# Side-chain swaps in an antibody Fv against an ANTAR domain-containing protein

The target, an ANTAR domain-containing protein from Pseudonocardiaceae: MTAHEDIRDPSVERDQLRRAMETLPVIEQAKGMLMVLRGWSAEQAFAALKSISQHTNVKLHDVATVIVASGSHVEPPLPDPEAVRAVLDETRRSVLGSSFGE

The starting antibody Fv: VH: EVQLQQSGPDLVKPGASVKISCKTSGYTFTDYEMHWVKQSHGKSLEWIGGIYPKNGETSYNQKFKDKATMTVDKSSSTGYMELRSLTSEDSAVYYCTRVRKKRKSSYILAYWGQGTLVTVSS VL: DIQMTQTTSSLSASLGDRVTITCSASQGILGFLNWYQQKPDGTVKLLIYYKKKLASGVPSRFSGSGSGTDYSLTISNLEPEDIATYYCQQGYSTSLTFGGGTKLEIK

The site comprised a target helix carrying Pro81, Glu82, Val84, Arg85, Leu88 and Arg92, and the preceding stretch from Ser70 to Pro76. Heavy-chain Arg100 and Lys101 formed salt bridges with target Glu82, while the light-chain loops covered most of the remaining surface. Numbering runs sequentially along each chain and follows no antibody scheme. All structures and binding effects here were predicted by a model, and none was measured experimentally.

## 1. Light-chain S93K

Light-chain S93K, in CDR-L3, ranked worse than the starting design. The serine had no stable contact with the target, and the lysine variant could not be placed reliably, so the cause remained unclear.

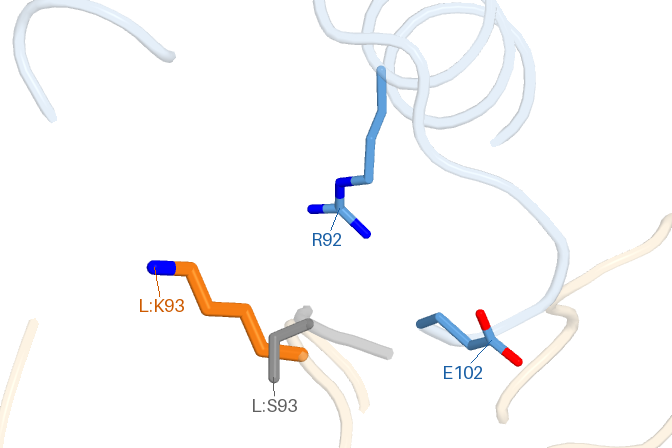
Light-chain S93K near target Arg92 and Glu102, with the old side chain gray, the new one orange and target residues blue. These views use one predicted model apiece and draw its polar contacts as dashes; only those that persist from model to model count as bonds in the text.

## 2. Light-chain S93G

Light-chain S93G ranked better and became the incumbent. The glycine backbone hydrogen-bonded to target Arg85, and the pose shifted. Heavy-chain Lys101 gained a salt bridge to target Asp80, and heavy-chain Arg103 reached target Thr56 and Glu82, although light-chain Tyr50 let go of that glutamate. Glycine's conformational freedom probably allowed the new fit.

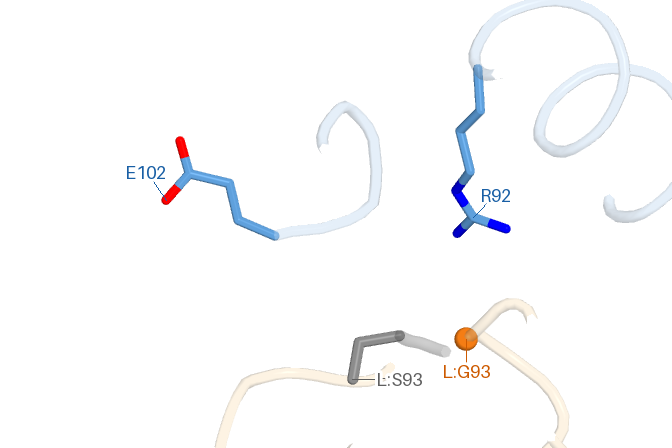
Light-chain S93G near target Arg92 and Glu102.

## 3. Light-chain Y92L

Light-chain Y92L left predicted affinity about unchanged and was not kept. Leucine preserved the backbone hydrogen bond to target Arg92 but lost the tyrosine's contact with target Leu88, suggesting that the ring was dispensable in this design.

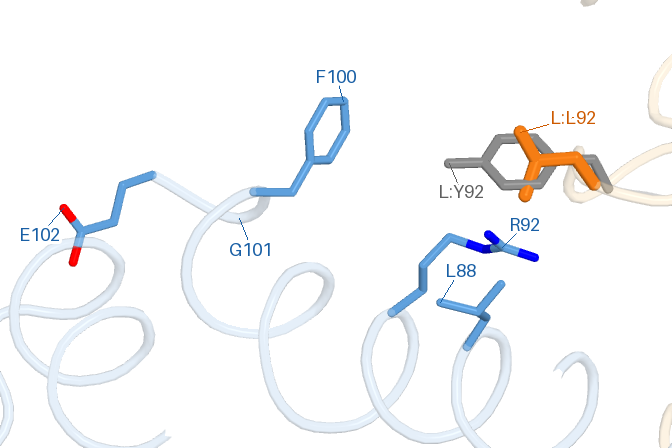
Light-chain Y92L with target Leu88, Arg92 and Phe100 to Glu102.

## 4. Heavy-chain Y107R

The predicted effect of heavy-chain Y107R, in CDR-H3, was negative. Tyrosine had lain against target Pro81 and Arg85. Arginine kept only the latter contact and brought two positive charges together, a likely source of repulsion.

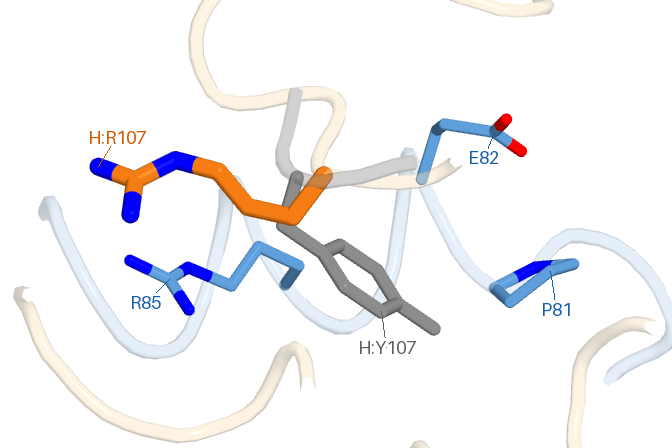
Heavy-chain Y107R with target Pro81, Glu82 and Arg85.

## 5. Heavy-chain S106R

Heavy-chain S106R ranked far lower than the incumbent. Serine had only grazed target Glu82 and Arg85, whereas arginine reached target Phe100 in a shifted pose. Neighboring heavy-chain Ser105 lost its hydrogen bond to target Asp89, so accommodating the long side chain apparently unsettled the loop.

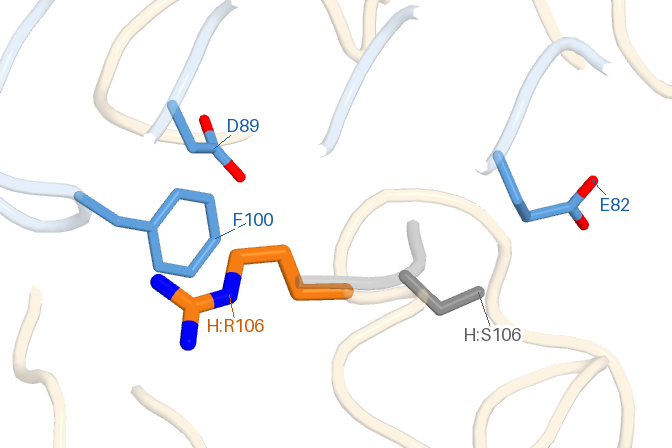
Heavy-chain S106R with target Glu82, Asp89 and Phe100.

## 6. Heavy-chain K102P

With heavy-chain K102P, predicted affinity increased, and the swap was carried forward. Neither residue touched the target consistently, and heavy-chain Arg103 lost contact with target Ala86, so the contacts did not explain the gain. Proline restricts the backbone and may have steadied CDR-H3.

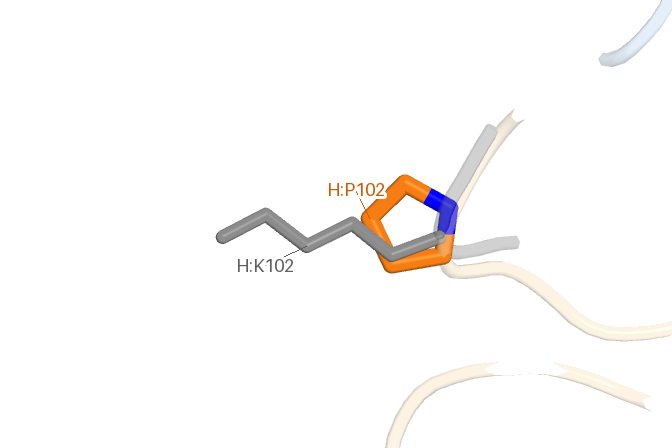
Heavy-chain K102P, with no target residue near enough to draw.

## 7. Light-chain L30I

The light-chain L30I variant was predicted to bind far worse. From CDR-L1, leucine had covered target Ser70, His73, Val74 and Glu75; isoleucine met only the histidine. The two are isomers, so branching closer to the backbone presumably fitted poorly in this setting.

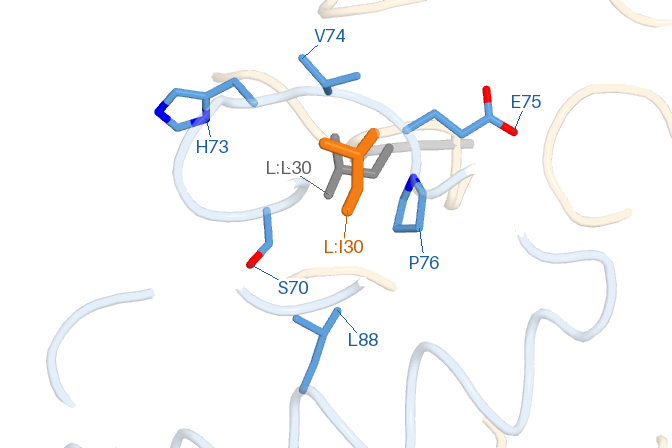
Light-chain L30I with target Ser70, His73 to Pro76, and Leu88.

## 8. Light-chain Y92Q

Light-chain Y92Q ranked far worse. Where tyrosine had rested on target Leu88 and made a backbone hydrogen bond to target Arg92, glutamine merely brushed the helix. Light-chain Leu30, Phe32 and Tyr50 also lost contacts, suggesting that a flexible polar residue here loosened the wider interface.

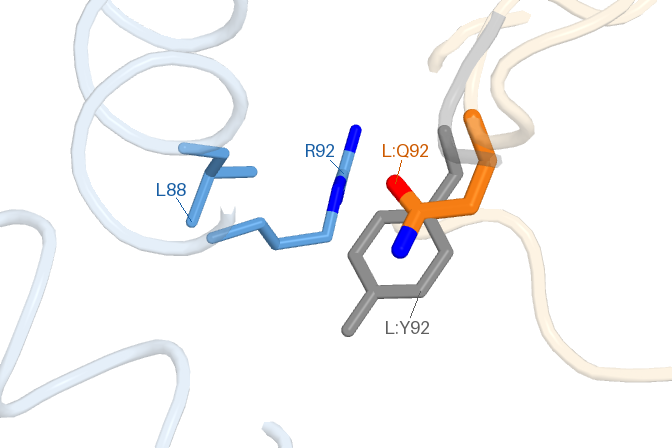
Light-chain Y92Q with target Leu88 and Arg92.

## 9. Light-chain Y92R

Predicted affinity decreased sharply with light-chain Y92R. The backbone hydrogen bond survived, but packing against target Leu88 was lost and a positive charge now sat beside target Arg92. Since leucine had shed the same packing harmlessly, charge and polarity were the likelier problems.

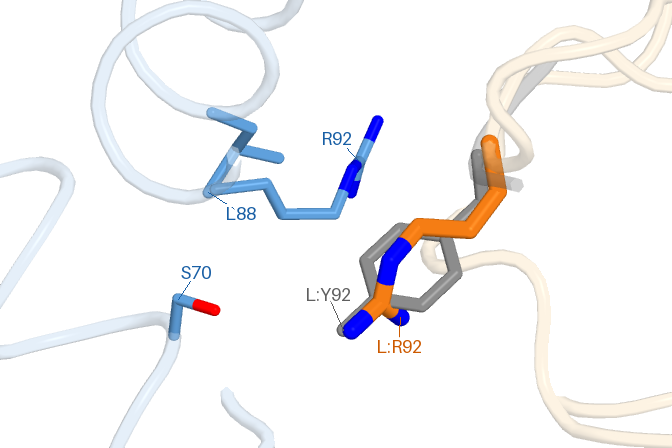
Light-chain Y92R with target Ser70, Leu88 and Arg92.

## 10. Heavy-chain S106Q

Heavy-chain S106Q ranked lower. Glutamine settled against target Glu82, which serine had scarcely reached, but other contacts disappeared, including that of heavy-chain Ser105 with target Ala86. As with arginine, a larger side chain seemed to cost more nearby than it gained.

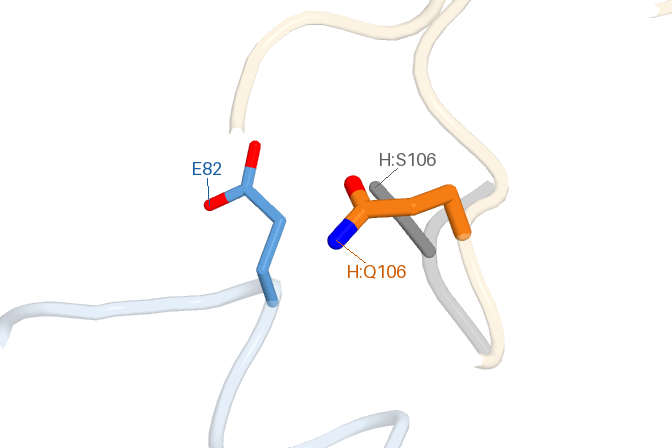
Heavy-chain S106Q beside target Glu82.

## 11. Light-chain G93S

Light-chain G93S, a return to the starting residue, had a strongly negative predicted effect. The backbone hydrogen bond to target Arg85 vanished, the pose moved, and heavy-chain Lys101 and Arg103 gave up the contacts gained in trial 2. This supported the idea that glycine influenced how both chains docked.

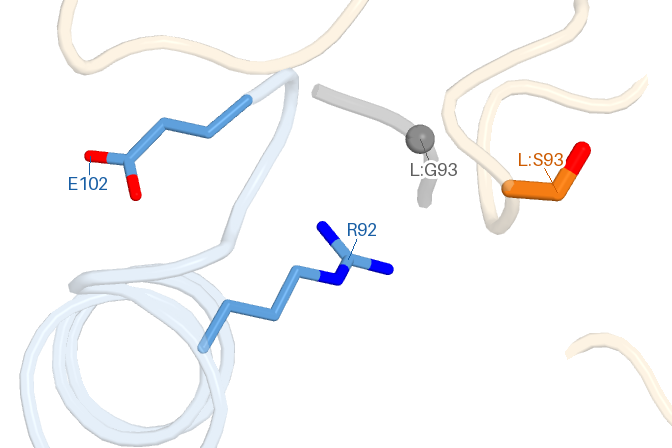
Light-chain G93S near target Arg92 and Glu102.

## 12. Light-chain F32I

Light-chain F32I, in CDR-L1, ranked worse. Phenylalanine had spanned target Pro81, Val84, Arg85 and Leu88, while isoleucine reached only the valine. Gains elsewhere, including a salt bridge from heavy-chain Arg103 to target Asp80, apparently did not compensate.

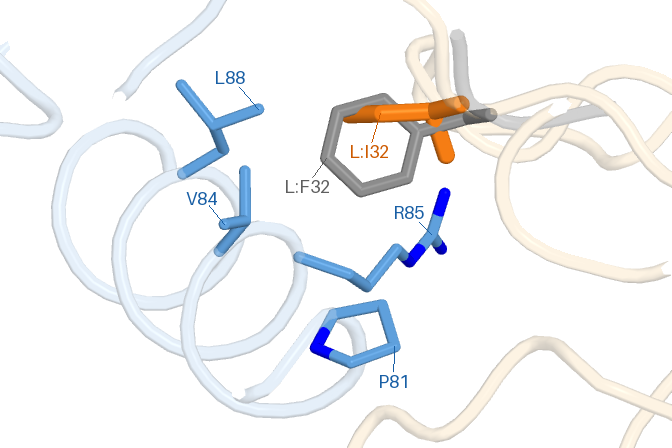
Light-chain F32I with target Pro81, Val84, Arg85 and Leu88.

## 13. Heavy-chain R103D

With heavy-chain R103D, the Fv was predicted to bind far worse. Arginine had hydrogen-bonded to the backbone of target Thr56 and leaned on target Glu82 and Ala83. Aspartate made no lasting contact, and heavy-chain Ser105 also lost its hold on the helix. A short, negative side chain was probably ill suited to this acidic patch.

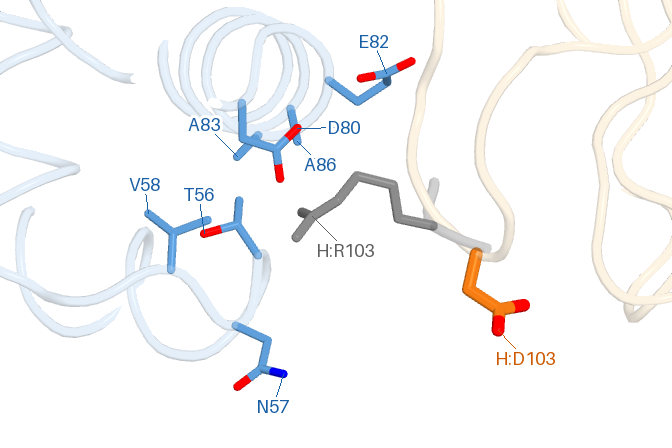
Heavy-chain R103D with target residues including Thr56, Asp80, Glu82 and Ala83.

## 14. Light-chain L96V

Light-chain L96V, in CDR-L3, ranked far lower. Leucine had only skimmed target Arg85, and valine made no stable contact, too small a difference to explain the drop. Heavy-chain Ser105, however, lost contacts with target Arg85, Ala86 and Asp89, so the leucine may have supported CDR-H3.

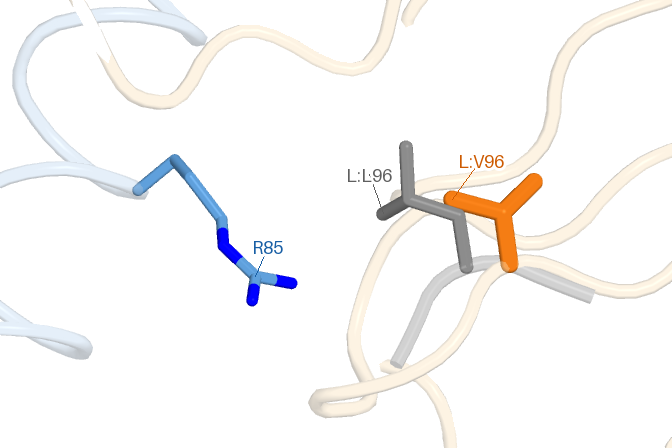
Light-chain L96V near target Arg85.

## 15. Light-chain F32L

Light-chain F32L ranked higher and joined the incumbent. Leucine gave up the ring's contacts with target Arg85 and Leu88 but held target Val84 and, unlike isoleucine, Pro81. Heavy-chain Ile108 also reached that proline, while light-chain Gln27 and Leu30 gained target Gly101 and Ala69, respectively. Despite some losses in CDR-H3, leucine's shape seemed to let the surrounding loops settle better.

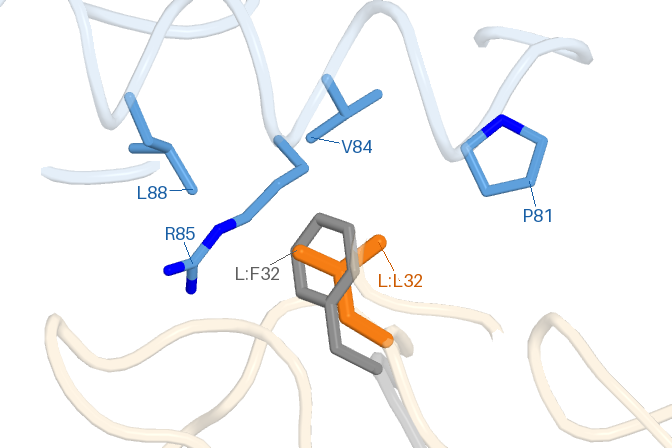
Light-chain F32L with target Pro81, Val84, Arg85 and Leu88.

## 16. Light-chain G28Q

Light-chain G28Q ranked about level with the incumbent and was not retained. Glycine had made no steady contact; glutamine lay against target His73 and hydrogen-bonded to its backbone. Light-chain Lys51 meanwhile lost packing with target Glu75, which may have offset the gain.

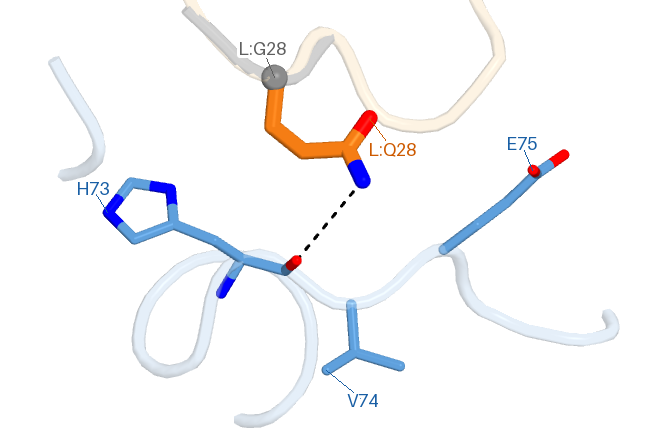
Light-chain G28Q with target His73, Val74 and Glu75.

## 17. Light-chain L30F

Light-chain L30F decreased predicted affinity. Leucine had by now been resting on target Ala69, Ser70 and Pro76, whereas phenylalanine lay along target His73 to Glu75. Light-chain Gln27 also lost the target's C-terminal residues, suggesting that the bulkier ring displaced CDR-L1.

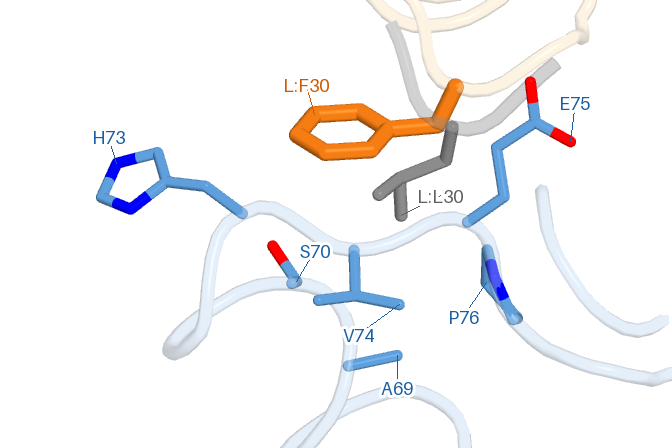
Light-chain L30F with target Ala69, Ser70 and His73 to Pro76.

## 18. Light-chain L30I

Light-chain L30I, repeated on the current incumbent, ranked about the same and was not kept. Isoleucine retained target Pro76 and traded target Ala69 and Ser70 for His73 and Val74. Only light-chain F32L distinguished this background from that of trial 7, so tolerance for isoleucine evidently depended on that neighbor.

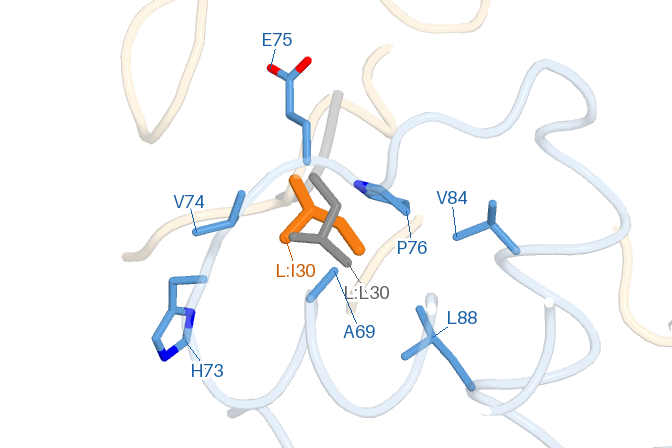
Light-chain L30I with target residues including Ala69, His73, Val74 and Pro76.

## The final design

The best design combined light-chain S93G and F32L with heavy-chain K102P. It ranked far better than the start, and its interface was predicted with confidence.

Its sequence: VH: EVQLQQSGPDLVKPGASVKISCKTSGYTFTDYEMHWVKQSHGKSLEWIGGIYPKNGETSYNQKFKDKATMTVDKSSSTGYMELRSLTSEDSAVYYCTRVRKPRKSSYILAYWGQGTLVTVSS VL: DIQMTQTTSSLSASLGDRVTITCSASQGILGLLNWYQQKPDGTVKLLIYYKKKLASGVPSRFSGSGSGTDYSLTISNLEPEDIATYYCQQGYGTSLTFGGGTKLEIK

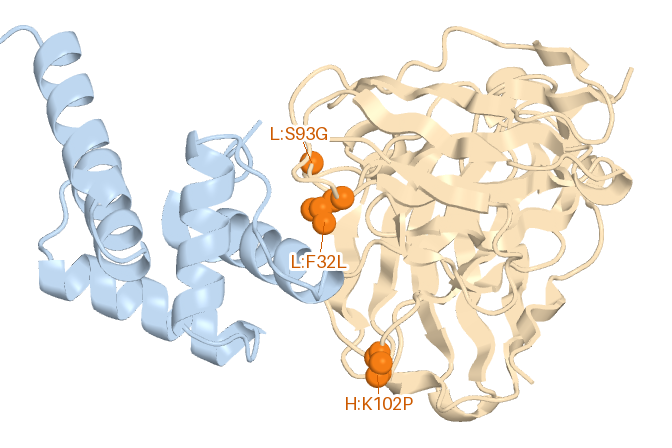
The final complex, with the target pale blue, the binder pale orange and side chains that differ from the start as orange spheres.

## What this target wants from a binder

The predictions favored positive side chains facing target Asp80 and Glu82, supplied by heavy-chain Arg100, Lys101 and Arg103. Around target Arg85 and Arg92 they favored uncharged partners: heavy-chain Tyr107 and the CDR-L3 backbone, with glycine at light-chain 93 and tyrosine at light-chain 92, where leucine was also tolerated. Leucines at light-chain 30 and 32 suited the surface formed by target Ala69, Pro76, Pro81 and Val84. Residues with little direct contact mattered too, with proline preferred at heavy-chain 102, a small serine at heavy-chain 106 and leucine at light-chain 96.

The predictions disfavored positive charge beside the target's arginines, aspartate at heavy-chain 103, glutamine at light-chain 92, and extra bulk at heavy-chain 106 or light-chain 30. Beta-branched replacements at light-chain 30, 32 and 96 were neutral at best, so even conservative swaps had to be judged alongside their neighbors.